The target is a CBS-domain protein from Hahella. Its binding site combines a largely helical stretch, rich in acidic and amide side chains, with neighboring strand and loop residues, several of them hydrophobic. The binder is a 119-residue nanobody.

Target sequence: MPIYLVDAGHRIITPLSVDPRIKSVEELKSISAIHPIGPQDHGTRENFPYSGSEQESAPEGDISRLNAHDVMSSPVLYGKQDWSLDEGLSFLHEHKIRHLPVRDDQEVVGFLVERELLQAKLEQPEATLADLCAPYLMVGDDADLRRVSLVLVERDLDGALVRNVQGEVIGVLTATDILKAIAHFEVEAWA

Starting nanobody: QVKLQESGGGLVQPGESLTLSCAVSVRDFSRTILGWYRQAPGKQREMVASITSTLRLSYLDSVKGRFTVSRDNTKNTVKLQMNSLKPEDTAIYYCNAYVRELGGSRNYWGQGTQVTVSS

Backbone model:
């Protein structure tokens, strides 16, 4: 199961609204699909000029075949659960990130977004990151990007943690990461 | 799913004490931030006291030293001990839970309990 919620260290299966018969996804189906160029694209990679680090290629092929590993941000930078809100916000600013996985000495305990820390600073200024930790989305590194995207939209989320088959957290997958992948492919209008 | 029920309000004389109590039904009470707010007629709701899951406290300046917030994680209750009550403390007092849910935090409120301090 490549997509699930984590709450207090327990896996929770996320029901998906994306089976082919579900009519409530019509608005999502009206989004232009991204298609690879040409019939041989299944066996031919198309590299975009983008290179995040030396010699790395942009994701290739049909976006419907991309997985979480192809798009995720790495390495993961962690906050600690006993940090104050200001410590968390300062860390986000220093590293130019807006999503903060949070851990204790042994495991991931949460996944926070900058706006949640800012909201808490206004409403609950004495809170620590531990007080804000809540259920968060976990995806397998082979999770289908389209399915992950639909879960994010359905649940009004803009990010998830990515884990490998060994259970190690290996990346963060954000809405921005998905948009970058889309920007590297041709888009065909559905209408 | 999240329910808060206040009790303990009433009419008292200046200088007397009251204890407000709130029973909180929430999935993970021990990790929930709890608080008390009040609203007097014609005024905006204001925070009176809050207590985090790690027992960090905040108080409205005008009640510091007179009011004490506490929580009981075994009974899923939050209490407000109000001592040396003054007529200006007259208000509807609301229990609050600040709950971290998937996608963001949410405030949940009780129906309120009236506290009246006669002048």

All structures and binding changes described here are computational predictions, not experimental observations.

In the starting nanobody, CDR1 supplies a salt bridge from Arg27 to target Asp7, and CDR2 hydrogen-bonds to target Asp131 through Ser53. In CDR3, Tyr98 lies against target Glu123 and Gln124, Arg100 pairs with target Glu116, and Leu102 rests among target Leu5, Pro135, Arg155 and Leu157. Each mutant is built on the running best, initially this design.

Benchmarked against the starting design, S53E/Y98G/R100L ranks far lower for predicted binding. The mutant cannot be placed reliably, so its contacts are unknown. Glu53 would bring a negative charge toward target Asp131, Gly98 removes an aromatic ring, and Leu100 cannot form the salt bridge to target Glu116. Any of these could contribute.

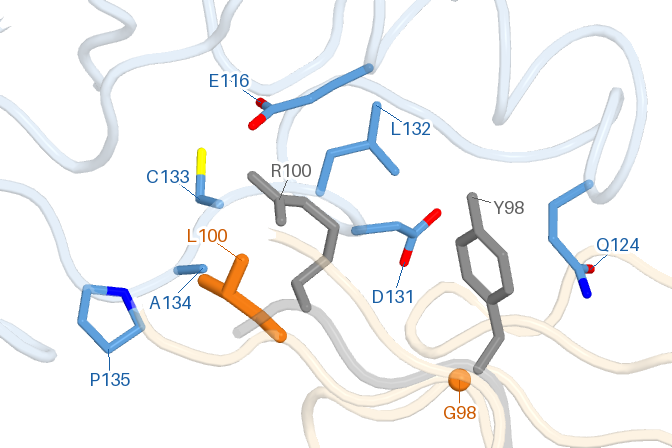
R100L and Y98G are overlaid on the earlier pose near target Glu116, Gln124 and Leu132, with old side chains gray, new ones orange and target residues blue. Each close-up shows one of several predicted models, with close polar atoms joined by dashes; the text goes by what most predictions agree on, which may be fewer bonds.

Our model suggests that S105Q enhances recognition of the target. In CDR3, Ser105 hydrogen-bonds to target Gln119, whereas Gln105 bonds to the backbone of target Glu116 and lies against that residue. The longer side chain probably helps by combining a polar contact with packing, even though binder Asp28 now sits near the like-charged target Asp7. S105Q is carried forward.

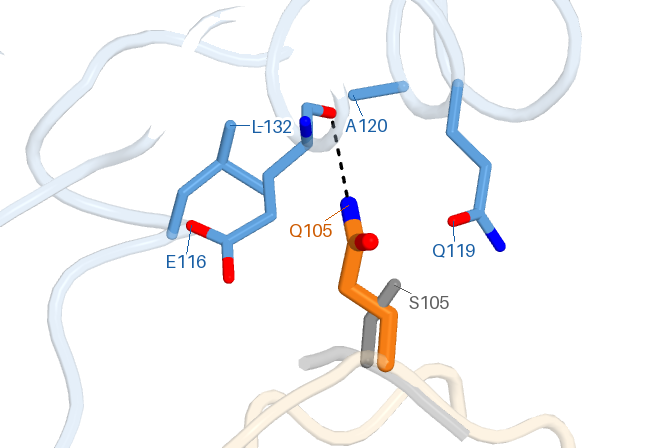
S105Q is shown with target Glu116, Gln119, Ala120 and Leu132.

For S50G/R56N/L102Q, the predicted strength of binding shrinks sharply, and no dependable pose emerges. In the running best, Ser50 only grazes target Gln124, but Arg56 forms a salt bridge with target Glu126 and Leu102 contacts target Leu5 and Leu157. Losing the charge pair and placing an amide on a hydrophobic patch are both plausible costs.

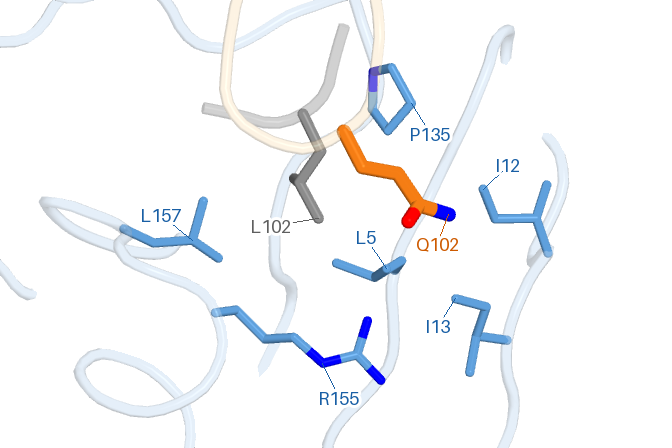
L102Q is overlaid on the earlier pose near target Leu5, Pro135 and Leu157.

The computed effect of S53P on binding is strongly unfavorable. Binder Ser53 hydrogen-bonds to target Asp131 through both backbone and side chain, while proline, lacking an amide hydrogen and a hydroxyl, simply rests against it. New hydrogen bonds from binder Ser50 to target Gln124 and binder Thr52 to target Asp131 apparently fail to compensate in this background.

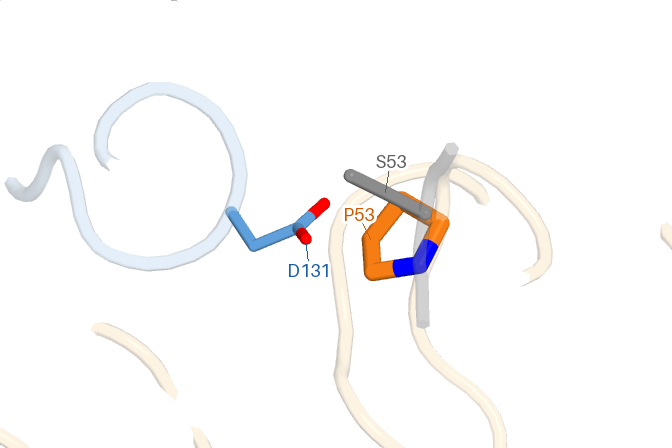
S53P is shown beside target Asp131.

Compared with the running best, S53D/Y98L ranks far lower for predicted binding. Without a reliable pose, only the earlier contacts offer clues. Asp53 would set a carboxylate against target Asp131, and Leu98 cannot reproduce the hydrogen bond that Tyr98 makes to target Glu123 in the running best. The two effects cannot be separated.

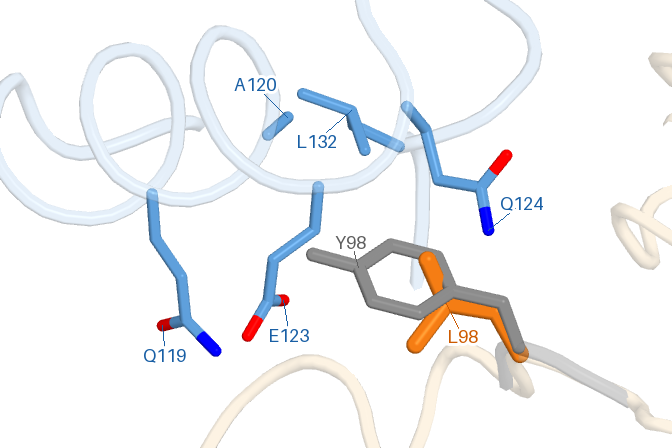
Y98L is overlaid on the earlier pose near target Glu123 and Gln124.

Our model suggests that Y98M hinders recognition of the target. Tyrosine covers target Glu123 and Gln124 and hydrogen-bonds to the former, whereas methionine only brushes Gln124. CDR2 also rearranges, with Thr52 and Thr54 replacing Ser53 as hydrogen-bond partners of target Asp131. A broad ring with a polar tip seems to suit this helical surface better than a flexible nonpolar chain.

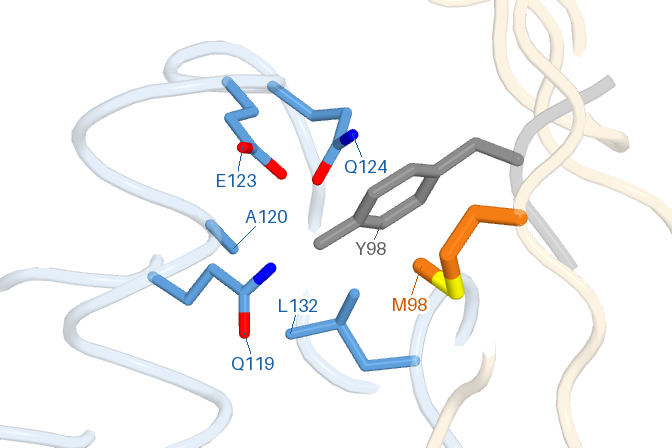
Y98M is shown with target Gln119, Ala120, Glu123 and Gln124.

For R100H/G104R, modelled binding weakens. His100 keeps the packing and the hydrogen bond to the backbone of target Leu132, but loses the salt bridge to target Glu116 and the contact with target Ala134. Binder Arg104, like the glycine before it, hardly reaches target Glu116, so the relocated charge appears to give little in return.

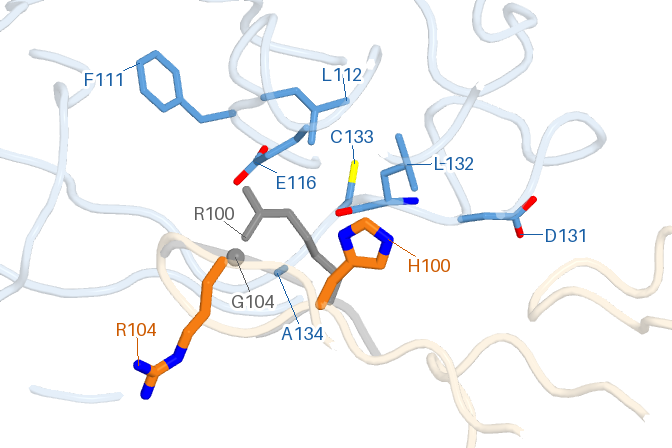
R100H and G104R are shown with target Glu116, Leu132 and Ala134.

The predicted effect of S53P/R100M on binding is favorable, and both mutations join the running best. Met100 gives up arginine's salt bridge and hydrogen bond but stays against target Leu132 and Ala134, which suit a nonpolar chain. Pro53 again rests on target Asp131, the hydrogen bonds from binder Ser50 and Thr52 reappear, and the backbone of binder Thr54 now bonds to that aspartate, while binder Ile33 loses touch with it. Because S53P alone fares much worse, R100M makes the difference in the proline background. Whether it would help alongside Ser53 is untested.

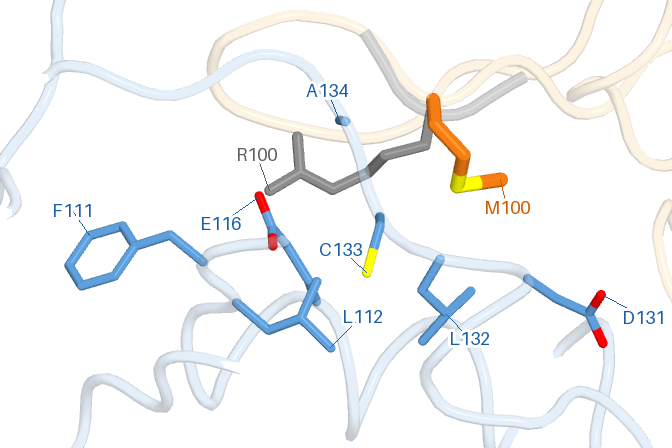
R100M is shown with target Glu116, Leu132 and Ala134.

Benchmarked against the running best, R27D/S58Q/Y98H ranks lower for predicted binding. Reversing the charge at binder position 27 removes the salt bridge to target Asp7. His98 retains the packing of tyrosine but not its hydrogen bond to target Glu123. These losses seem to outweigh a new contact between binder Gln58 and target Pro125 and a hydrogen bond from binder Asn107 to target Glu123.

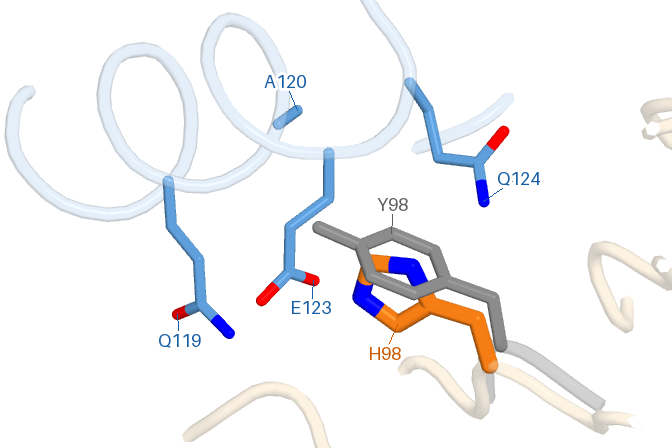
Y98H is shown with target Gln119, Ala120, Glu123 and Gln124.

Our model suggests that T54I/Q105I severely hinders recognition. Both isoleucines stay in contact with the same neighbors, but position 54 loses its hydrogen bonds to target Asp131 and position 105 its bond to the backbone of target Glu116. Binder Arg31, Arg56 and Met100 each lose a contact as well. Nonpolar bulk is probably a poor substitute for hydrogen bonding at one or both positions.

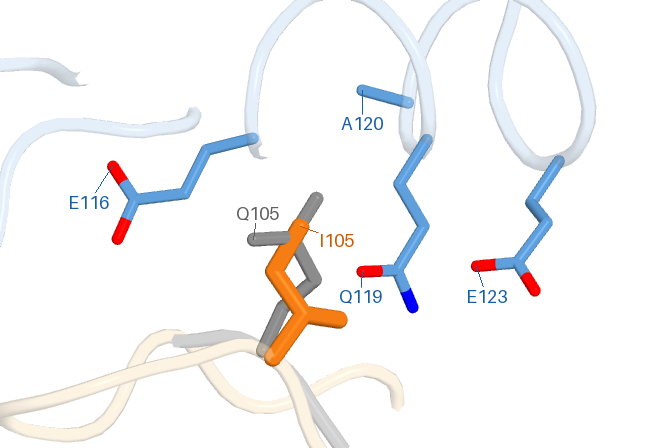
Q105I is shown with target Glu116, Gln119, Ala120 and Glu123.

For P53R, the expected strength of binding falls steeply. Although arginine might seem a natural partner for target Asp131, it forms no salt bridge and trades proline's packing there for a hydrogen bond to the backbone of target Ala130. Some contacts appear elsewhere, but binder Arg27 loses its salt bridge to target Asp7 and binder Ser50 its bond to target Gln124. The long side chain may be shifting the whole interface.

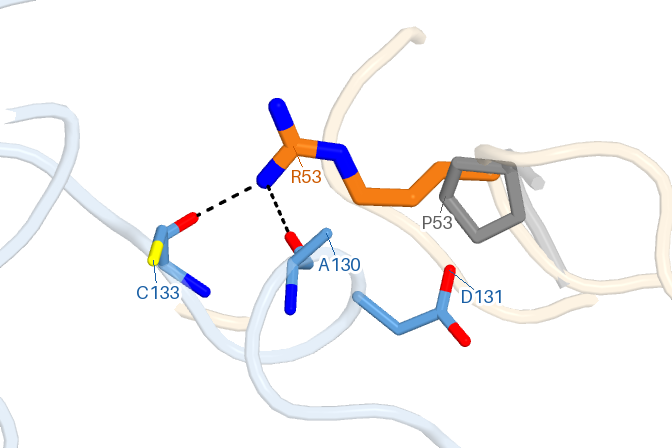
P53R is shown with target Ala130, Asp131 and Cys133.

The computed effect of L55G/M100P/L102I on binding is strongly unfavorable, and the complex cannot be modelled with confidence. Binder Leu55 has no stable target contact to lose, whereas Met100 and Leu102 both occupy hydrophobic surfaces. Proline could distort CDR3, the beta-branched isoleucine could fit poorly, or glycine could loosen CDR2.

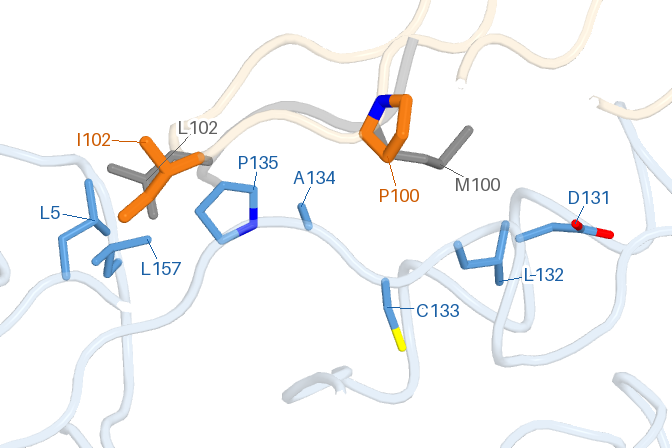
L102I and M100P are overlaid on the earlier pose near target Leu5, Leu132, Ala134 and Pro135.

Set against the running best, L102Y ranks far lower for predicted binding. Tyrosine keeps leucine's contacts with target Leu5 and Pro135 but not with Leu157. Binder Arg31 also loses its hydrogen bond to the backbone of target Cys133, while binder Asn107 gains one to target Glu123. This single mutation suggests that the patch accommodates leucine much better than a larger, polar-tipped ring.

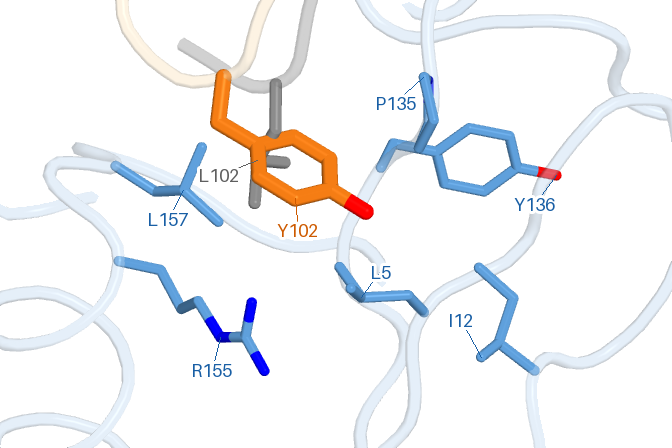
L102Y is shown with target Leu5, Pro135, Tyr136 and Leu157.

Our model suggests that T54H/M100L greatly impairs recognition. His54 still hydrogen-bonds to target Asp131 and also touches target Ala130, but the backbone hydrogen bond made by Thr54 disappears. Leu100 contacts target Leu132 and Ala134 just as methionine does. These modest differences do not explain so large a drop.

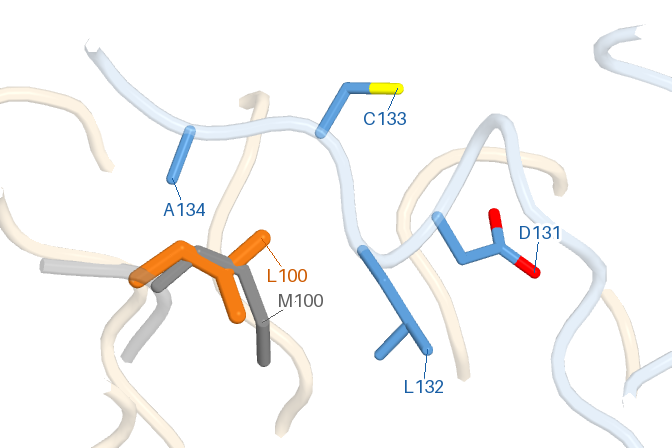
M100L is shown with target Asp131, Leu132, Cys133 and Ala134.

For S58Y/G103R/N107Q, the predicted strength of binding grows, and all three mutations are kept. Before and after, binder position 58 only skims target Glu126, and position 107 target Glu123. Binder Gly103 lightly touches target Arg115, Glu116 and Leu157, and Arg103 is similarly loose beside target Arg115, Arg155, Asp156 and Leu157. The contacts do not account for the gain, and no single mutation can be credited.

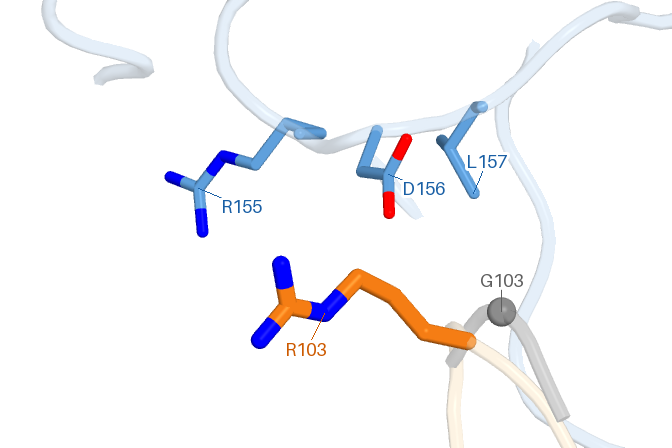
G103R is shown with target Arg155, Asp156 and Leu157.

The best design overall is S53P/S58Y/R100M/G103R/S105Q/N107Q. It ranks far above the starting nanobody for predicted binding, and its interface is modelled with confidence.

Final nanobody: QVKLQESGGGLVQPGESLTLSCAVSVRDFSRTILGWYRQAPGKQREMVASITPTLRLYYLDSVKGRFTVSRDNTKNTVKLQMNSLKPEDTAIYYCNAYVMELRGQRQYWGQGTQVTVSS

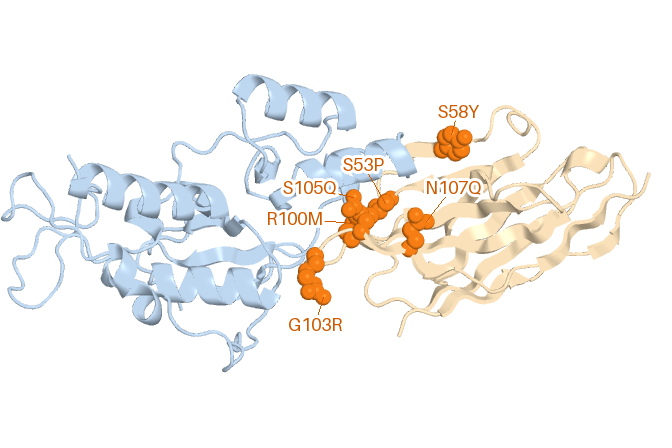
The final complex is shown with the target pale blue, the binder pale orange and the side chains that differ from the start as orange spheres.

For this target, the predictions favor a binder that combines hydrogen bonds and salt bridges to the acidic surface with closely fitting nonpolar side chains in CDR3. In CDR1 and CDR2, Arg27 and Arg31 pair with target Asp7, Arg56 pairs with target Glu126, and Thr52 and Thr54 hydrogen-bond to target Asp131 on either side of Pro53. That proline is favored only together with Met100, which lies on target Leu132 and Ala134. Elsewhere in CDR3, the preferred residues are tyrosine at 98 for target Glu123 and Gln124, leucine at 102 for the patch around target Leu5, Pro135 and Leu157, and glutamine at 105 to reach the backbone of target Glu116. The peripheral binder residues Tyr58, Arg103 and Gln107 are supported only as a set.

The predictions argue most directly against arginine at binder position 53, methionine at 98 and tyrosine at 102. With less certainty, since the evidence comes from combined mutations, they also discourage acidic residues facing target Asp7 or Asp131, other replacements tried at 98 and 102, histidine, leucine or proline at 100, and nonpolar substitutes for the hydrogen-bonding side chains at 54 and 105.